# A helical minibinder against a Phenylobacterium PEPxxWA-CTERM protein

The starting design is a 92-residue minibinder that rests its third and fourth helices on the strands and loops of a PEPxxWA-CTERM sorting domain-containing protein from Phenylobacterium.

Target sequence: MNLNMIGFAALFSAAVVASPASANFAVDTGMPLANDIQLSKSQSLAGYFTLASALEVSSVEGFISGLDSVGTITIYSDAAVPAASNTLFSANFAILSSAGAWQGVFGQKWKLAAGSYWVGFSNSGNGNFMKGFAPTPLPQYAFSTGSSWTLDDPSSAASAIGVRIDGNRYVAAVPEPASWTMMIAGFGAIGGVLRTRRRKAEVFLLAGAAGHGHSEGGLSV

Starting design: LSLLRLSRRERRRIFRSRASSQLEHLARADGIPLASVGPGFSADSEPESDEEYSDLFASALQRFRDAGASQESLNEFQQLVFEILERAEAAQ

Predicted structure:
Amino acid sequence: MNLNMIGFAALFSAAVVASPASANFAVDTGMPLANDIQLSKSQSLAGYFTLASALEVSSVEGFISGLDSVGTITIYSDAAVPAASNTLFSANFAILSSAGAWQGVFGQKWKLAAGSYWVGFSNSGNGNFMKGFAPTPLPQYAFSTGSSWTLDDPSSAASAIGVRIDGNRYVAAVPEPASWTMMIAGFGAIGGVLRTRRRKAEVFLLAGAAGHGHSEGGLSV
Amino acid sequence: LSLLRLSRRERRRIFRSRASSQLEHLARADGIPLASVGPGFSADSEPESDEEYSDLFASALQRFRDAGASQESLNEFQQLVFEILERAEAAQ
């Protein structure tokens, strides 16, 4: 009995139980099928993904074939395309010679809030490929042949490289001291202005900092 | 190491033995049955090229991952394999 055509349609809210991508990957394109795309010194590849909740990423894998090399996996913050200025995390990994295998980084502790990101793959050598036609493609792909990135046609299954991302969900920290710090800093700034006179504060700040030592409870910033 | 005078075939055997021993150690540490990761580094057939060695390592890593290896163990195995391949290239 193959219930994938009927059972899955009925109860997707309860499908947390039936998460059919169920190797516990937070992102899983499935096994890419065909269309070797160059991953080389001159071409990097990326996929766009979304996290419904915060994730501490432990592994990032691409499906990579060809010769031995050194690859790099990079996580970029949300943007129209990847950009070096948007790099959040990056790590090198050994690309092992093969006809095709899931390869990447493991044992990472990369904390990502809920939201959207790019995962990029680059290569220090030549002679490697990533297959396309992943059965559960990411919403968007891109490639780079230089310093800039170009979006792939979103309808092109041939560009849909295989990506797997795993990690542990965590509760993102509430920005606790930021509110306190802003309130305390604001209060301190108002108090400082009233005491030190505005534009002449340069001399007063030097002497005032030493002489005013008012302890208004351990605030600062 | 003192591997400079050994044949390429004998160096491959030594390196394969190291990888097999480490894989067994890490599998036991993670509570993974050794049968689940396969006998891939036993001498059923000697790889004929460096590409065949790398394919054995890539396959072993994938099976170890699929068998539920911890992220720490996957990272340690990958680092050993990288070191082995670097040393094999340096010996040429």
């Amino acid at each position: 009995m193959n219930l994938n055509m009927i059972g899955f349609a009925a109860l997707f809210s309860a499908a947390v139980v039936a998460s059919p991508a169920s190797a516990n990957f937070a992102v899983d394109t499935g096994m890419p099928l065909a269309n070797d795309i160059q991953l080389s010194k001159s071409q990097s590849l990326a996929g766009y993904f979304t996290l419904a909740s915060a994730l501490e990423v432990s592994s990032v894998e691409g499906f990579i074939s060809g010769l031995d090399s050194v690859g790099t996996i990079t996580i970029y913050s949300d943007a129209a395309v990847p950009a070096a200025s948007n790099t959040l995390f990056s790590a090198n990994f050994a690309i092992l010679s093969s006809a095709g295998a899931w390869q990447g980084v493991f044992g990472q502790k990369w904390k990502l809030a809920a939201g959207s990101y790019w995962v990029g793959f680059s290569n220090s050598g030549n002679g490697n490929f990533m297959k396309g036609f992943a059965p559960t493609p990411l919403p968007q792909y891109a490639f780079s042949t230089g310093s800039s990135w170009t979006l792939d046609d979103p309808s092109s299954a041939a560009s849909a490289i295989g990506v797997r991302i795993d990690g542990n969900r965590y509760v993102a920290a509430v920005p606790e001291p930021a509110s306190w710090t802003m309130m305390i800093a604001g209060f301190g700034a108002i108090g400082g202005v009233l005491r030190t006179r505005r534009r002449k504060a340069e001399v007063f700040l030097l002497a005032g900092a030493a002489g005013h030592g008012h302890s208004e409870g351990g605030l600062s910033v | 190491l003192s591997l400079l005078r050994l044949s390429r075939r004998e160096r491959r055997r030594i390196f394969r033995s190291r990888a097999s021993s480490q894989l067994e150690h890490l599998a036991r540490a993670d509570g993974i049955p050794l049968a689940s990761v396969g006998p891939g580094f036993s001498a059923d057939s000697e790889p004929e090229s460096d590409e065949e060695y790398s394919d054995l390592f890539a396959s072993a890593l994938q099976r170890f991952r699929d068998a539920g290896a911890s992220q720490e163990s996957l990272n340690e195995f990958q680092q050993l394999v990288f070191e082995i391949l670097e040393r094999a290239e340096a010996a040429q």

On helix 3, S54, D55 and A58 meet the target loop around L96 and S97, while R65 forms salt bridges with target E61 and D166. On helix 4, Q71, L74, N75 and Q78 gather around target F106, and V81 and F82 lie against target L96, V70 and A94.

All structures and binding outcomes here come from computation, not measurement. Each candidate is built on the working design, the best so far, and compared with it. Mutations always refer to the binder.

## The helices along the L96 loop

The first candidate is D55L/Q78F/V81F/L85K. D55 makes a main-chain hydrogen bond with target S97, and Q78 bonds to the backbone of target G104 beside F106. V81 rests on target L96, and L85 grazes target D68 and L96. Predicted affinity falls, and no reliable binding mode emerges. Phenylalanine cannot supply Q78's side-chain hydrogen bond, though any of the four changes could be responsible.

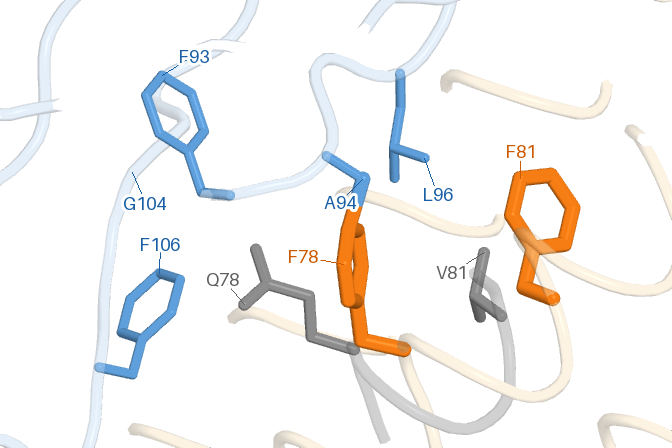
Q78F and V81F near target L96, G104 and F106, with old side chains gray, new ones orange and target residues blue. These views use one predicted model apiece and draw its polar contacts as dashes; a bond that most other predictions lack is treated as absent in the text.

E51Q/D55T/L74I/L85H revisits D55 and L85, adding E51, which brushes target L67 and S97, and L74, which leans on target F106. It scores below the working design and cannot be placed with confidence. Threonine and isoleucine branch at the β-carbon, which may unsettle the helices, but neither is tested alone.

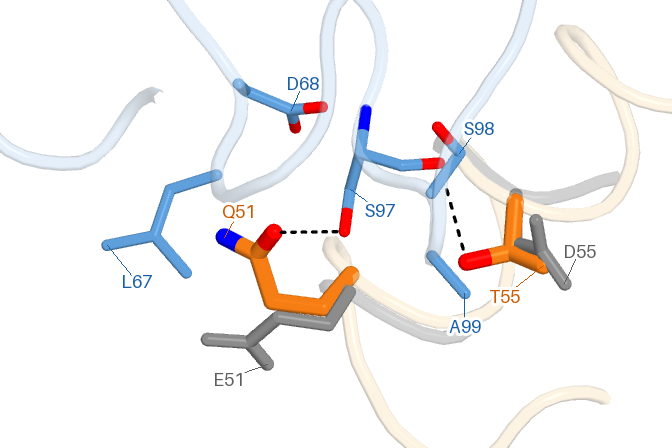
D55T and E51Q near target L67, D68 and S97.

In E51N/S54Y/Q62I/V81A, E51 and V81 change alongside S54, which hydrogen-bonds to target D68, and Q62, which just reaches target A101 and W102. The modelled interaction gets weaker, leaving the pose uncertain. Tyrosine may be too long to reproduce serine's bond, and alanine offers target L96 less surface.

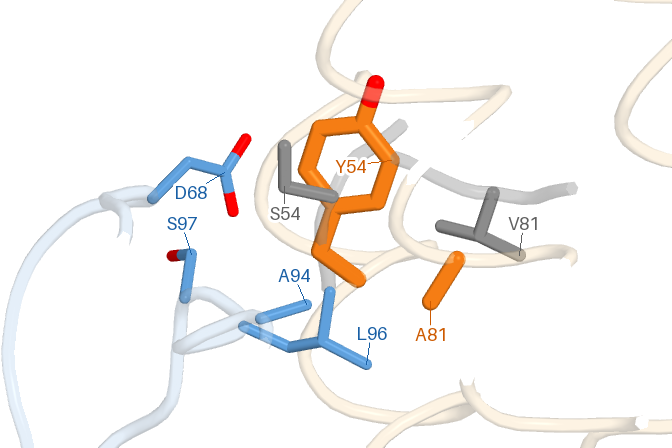
S54Y and V81A near target D68, A94 and L96.

L85N alone makes a polar residue of the leucine that skims target D68 and L96. The ranking is about the same, and the starting design stays. Asparagine lightly touches target A94, I95 and L96, suggesting that leucine contributes little here as it stands.

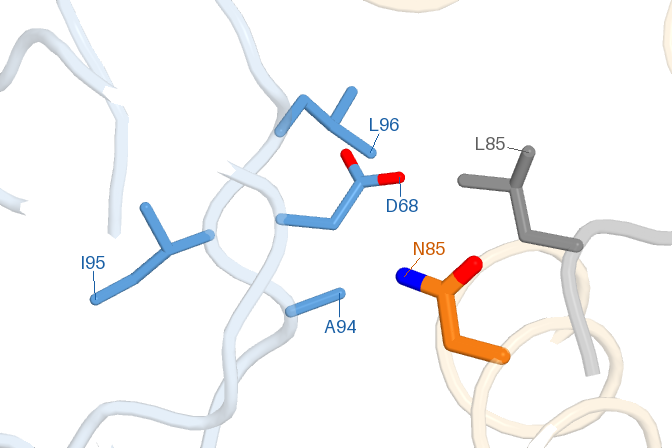
L85N beside target D68, A94, I95 and L96.

Q78N/V81L shortens the amide that bonds to target G104 and enlarges the side chain on target L96. Predicted affinity rises, and this becomes the working design. N78 keeps the hydrogen bond and the contact with target F106, while L81 only grazes L96. Elsewhere, F82 gains packing with target F93, L85 with target D68, and R65 with target E61. The pair may let the helices settle more closely, though their contributions cannot be separated.

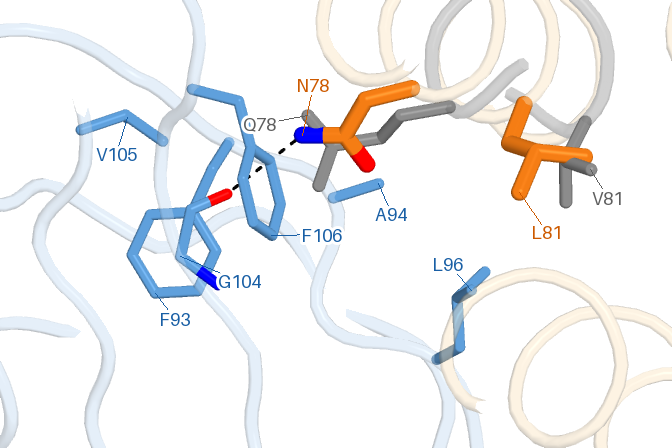
Q78N and V81L near target L96, G104 and F106.

## The polar patch beside F106, and the S97 edge

Q62L/Q71E alters two glutamines. Q62 brushes target W102 and R164, while Q71 lies against target S58 and F106 and bonds to the backbone of G107. The candidate ranks far lower, with no dependable pose. Glutamate cannot donate a hydrogen bond as glutamine can, and leucine has no polar group at all, so either could matter.

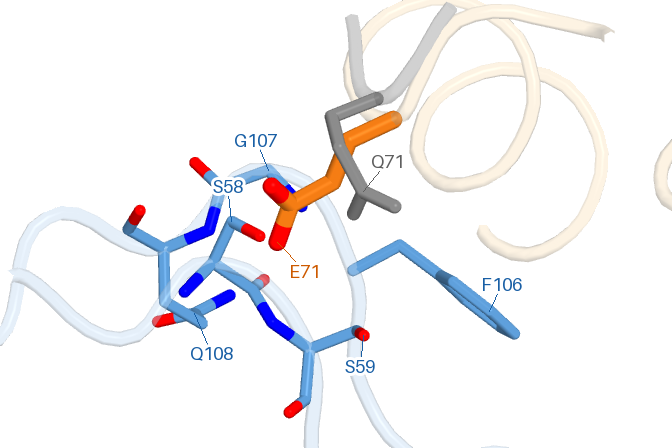
Q71E, overlaid on the working design's pose, near target S58, F106 and G107.

R65A truncates an arginine that lies against target F25 and F106 and pairs with target E61, despite the like charge of target R164 nearby. Predicted affinity drops sharply and the pose becomes uncertain. This single change implicates R65 directly, probably because it supplies both a charge for the acidic patch and a long stem for the aromatic rings.

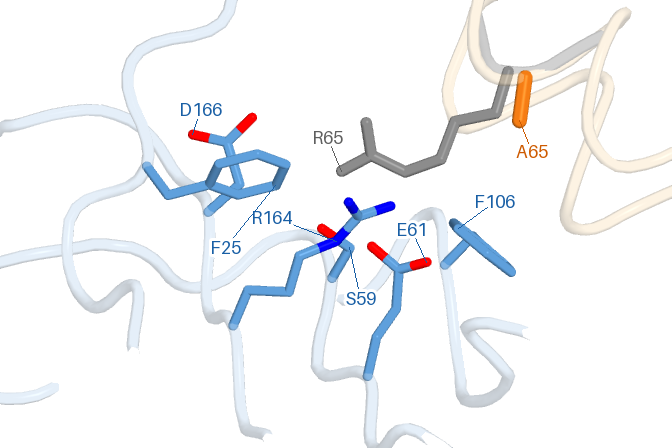
R65A, overlaid on the working design's pose, near target F25, E61, F106 and D166.

Q62V changes only the glutamine in light contact with target W102 and R164. The modelled interaction gets much weaker, and no convincing complex forms. Such slight contacts do not explain so large an effect. Isoleucine and leucine here also appeared in lower-ranking candidates, so the site may need a polar side chain.

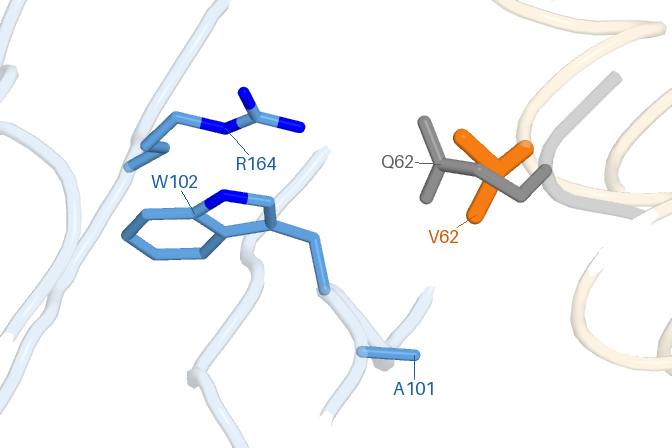
Q62V beside target A101, W102 and R164.

D55N removes the charge from an aspartate that now only skims target S97, S98 and A99. It scores above the working design and is carried forward. Asparagine makes the same light contacts, and R65 loses its packing with target F106, so the contacts offer no explanation. A neutral amide may simply cost less to shield from water beside this uncharged loop.

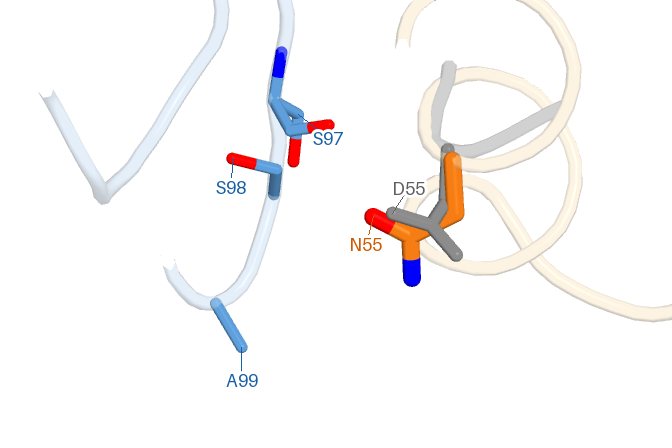
D55N beside target S97, S98 and A99.

## The surfaces around L96 and F106

A58V/R65Y/L74Y/L85M changes A58 on target L96, R65 between target E61 and D166, L74 on target F106, and L85 against target D68 and S69. The result ranks far lower and lacks a trustworthy pose. Losing the arginine's charge could be enough, given R65A, which leaves the other mutations hard to judge.

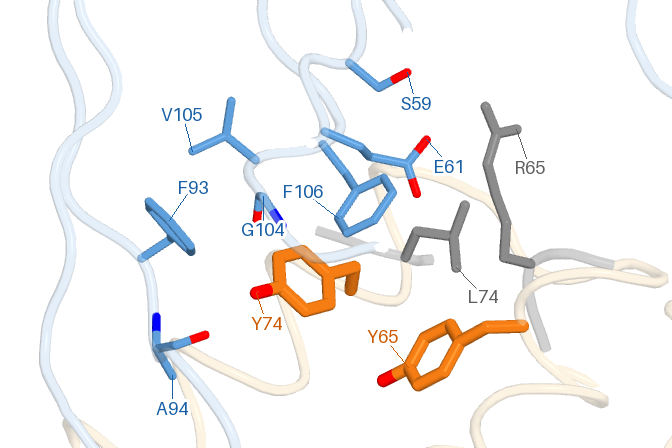
R65Y and L74Y, overlaid on the working design's pose, near target E61 and F106.

With F57Q/A58R/L74M/N75S, both surfaces change again. F57 grazes target L96 and A58 rests on it, while L74 meets target F106 and N75 meets F106 and G107. Predicted affinity falls steeply, and the binder has no clear placement. Arginine may crowd the space that alanine occupied, although nothing isolates it.

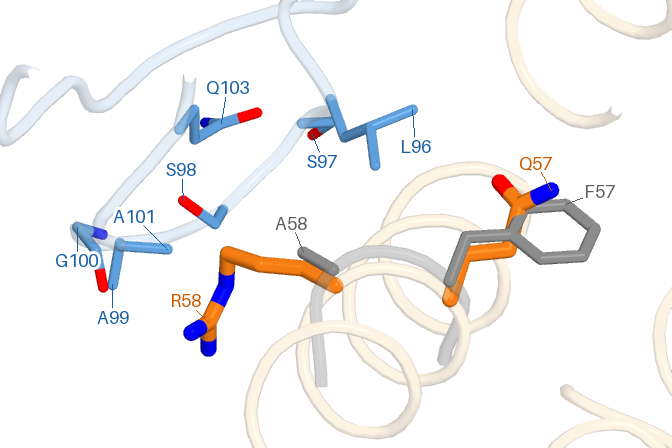
A58R and F57Q, overlaid on the working design's pose, beside the target loop from L96 to A101.

N75K puts a long, charged side chain where asparagine contacts target F106 and G107. It scores level with the working design and is not kept. The pose shifts, but lysine holds the same partners and R65 regains target F106. This position seems to have room for different polar residues.

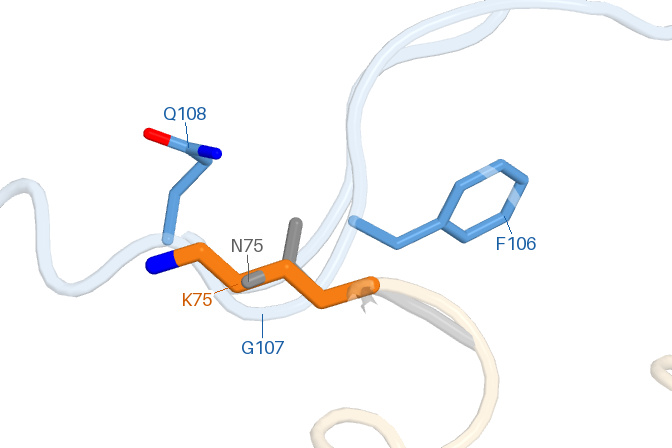
N75K beside target F106, G107 and Q108.

Next comes Q62I/L81F/F82N/E86A. Q62 brushes target W102, L81 now sits against target L96, F82 covers target V70, F93 and A94, and E86 has no consistent partner. The modelled interaction is far weaker, with the binding mode unresolved. Asparagine would leave F82's hydrophobic patch poorly covered, but another branched hydrophobic residue at 62 is also suspect.

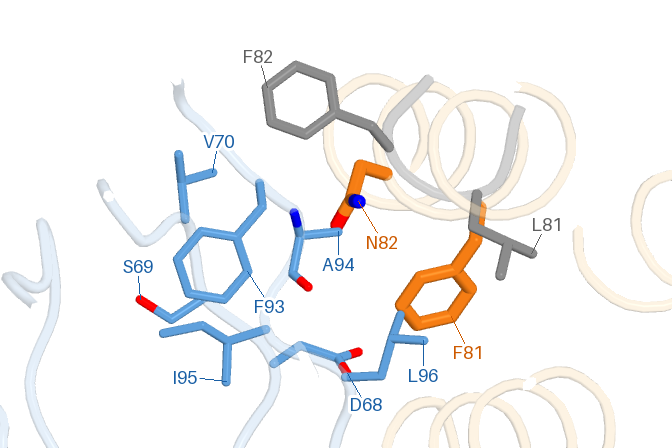
F82N and L81F, overlaid on the working design's pose, near target V70, F93, A94 and L96.

A58L/L61P/R65Y/Q71E replaces A58 on target L96, binder L61 on target F106, R65 with its salt bridges, and Q71 with its bond to target G107. It scores far below the working design and yields no credible pose. Besides removing the arginine, it puts a proline inside helix 3, which could distort it.

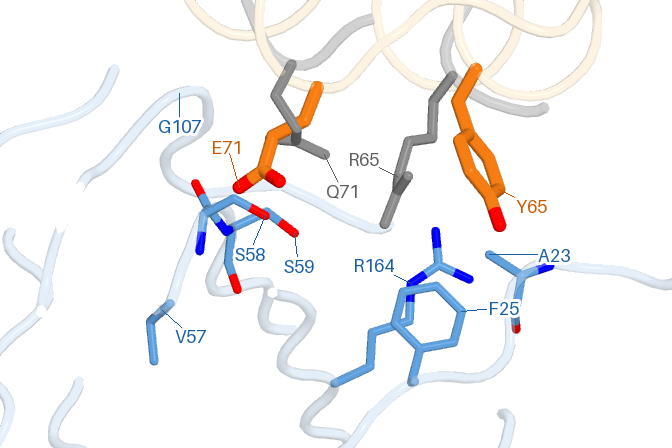
R65Y and Q71E, overlaid on the working design's pose, near target F25, S58, G107 and R164.

L74I/L81W swaps the leucines on target F106 and L96, respectively. Predicted affinity falls a long way, and the placement is again doubtful. Every aromatic tried at 81 belongs to a lower-ranking candidate, hinting at limited room, but the same is true of every replacement for L74.

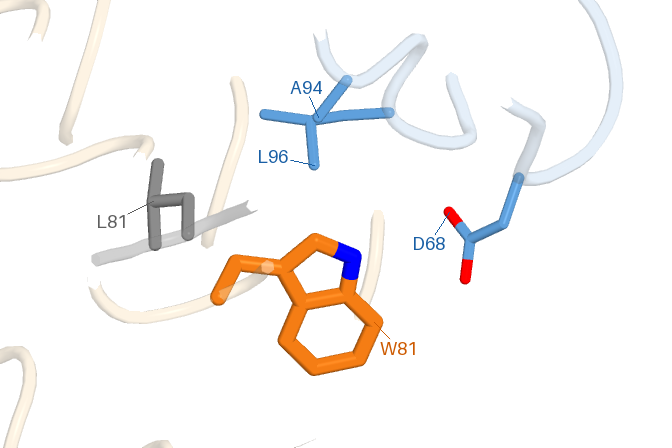
L81W, overlaid on the working design's pose, near target D68, A94 and L96.

A58P/E86I changes the alanine on target L96 and a glutamate with no steady target contact. Predicted affinity is essentially unchanged, so neither mutation is adopted. P58 touches target L96, S98 and A101, I86 finds no lasting partner, and R65 recovers target F106. Proline's compactness may let it fit, with the added contact perhaps offsetting strain in the helix.

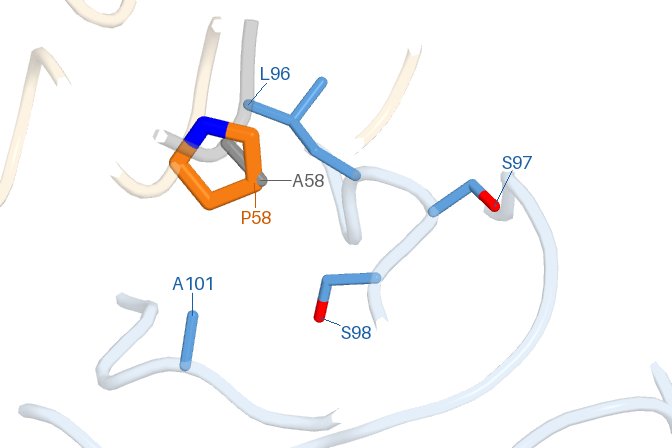
A58P beside target L96, S98 and A101.

## Helix 4 near D68 and V70

E89K reverses the charge of a residue that has no persistent contact with the target. The candidate ranks higher and becomes the working design. K89 only brushes target V70, but S54 now meets target L96, N55 makes a main-chain bond with target S97, and R65 packs against target F106. A positive charge may be more welcome than a negative one in the neighbourhood of target D68, though no salt bridge appears.

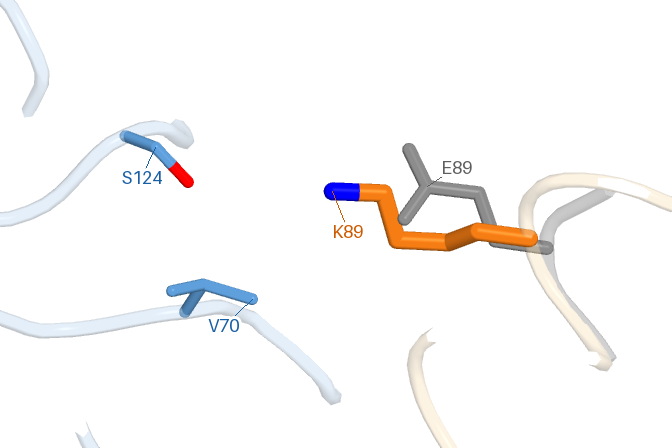
E89K near target V70 and S124.

D66E/N75S/L85I/E86R combines D66, which has no regular target partner, with N75 on target F106 and G107, L85 on target D68 and A94, and E86, now grazing target V70. The modelled interaction gets stronger, and all four are kept. S75 bonds to the backbone of target F106, and I85 extends its packing to target S69 and L96. E66 remains unengaged, and R86 still just reaches target V70.

Q62 also gains packing with target W102, while binder L61 loses target F106. The new bond and broader packing are plausible causes, but none of the mutations is isolated. N75S appeared earlier in a much lower-ranking candidate, a reminder that a combined result says little about each member.

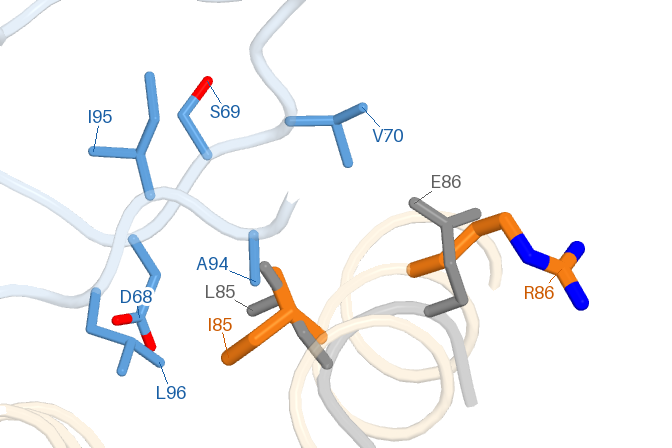
L85I and E86R near target D68, V70, A94 and L96.

## What the target asks of a binder

The best design overall carries D55N/D66E/N75S/Q78N/V81L/L85I/E86R/E89K. It ranks far higher than the start, and its interface is predicted with confidence.

Final design: LSLLRLSRRERRRIFRSRASSQLEHLARADGIPLASVGPGFSADSEPESDEEYSNLFASALQRFREAGASQESLSEFNQLLFEIIRRAKAAQ

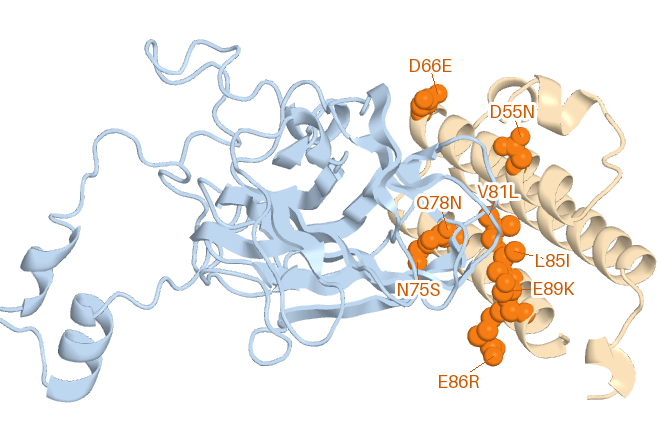
The whole final complex, with the target pale blue, the binder pale orange and side chains that differ from the start as orange spheres.

The clearest preferences in the predictions are on helix 3, where single mutations test them. They favor arginine at 65, pairing with target E61 and D166 and lying against F25 and F106. They favor glutamine at 62, which in the final model hydrogen-bonds to target E61, R164 and the W102 backbone. Beside the target's L96 loop, asparagine outranks aspartate at 55, and the best model keeps S54, bonded to target D68, and a compact residue at 58.

On helix 4, the predictions favor surrounding target F106 with L74 and with polar side chains that bond to the nearby backbone: Q71, S75 and N78. Further along, L81, F82 and I85 provide hydrophobic cover for target L96, V70 and A94. Lysine is preferred to glutamate at 89, where it ends up bonding to the backbone of target D68.

The predictions argue most directly against removing R65 or making position 62 hydrophobic. Large residues at 58, aromatics at 81, glutamate at 71 and replacements for L74 or F82 also look unfavorable, though that evidence comes only from combined mutations.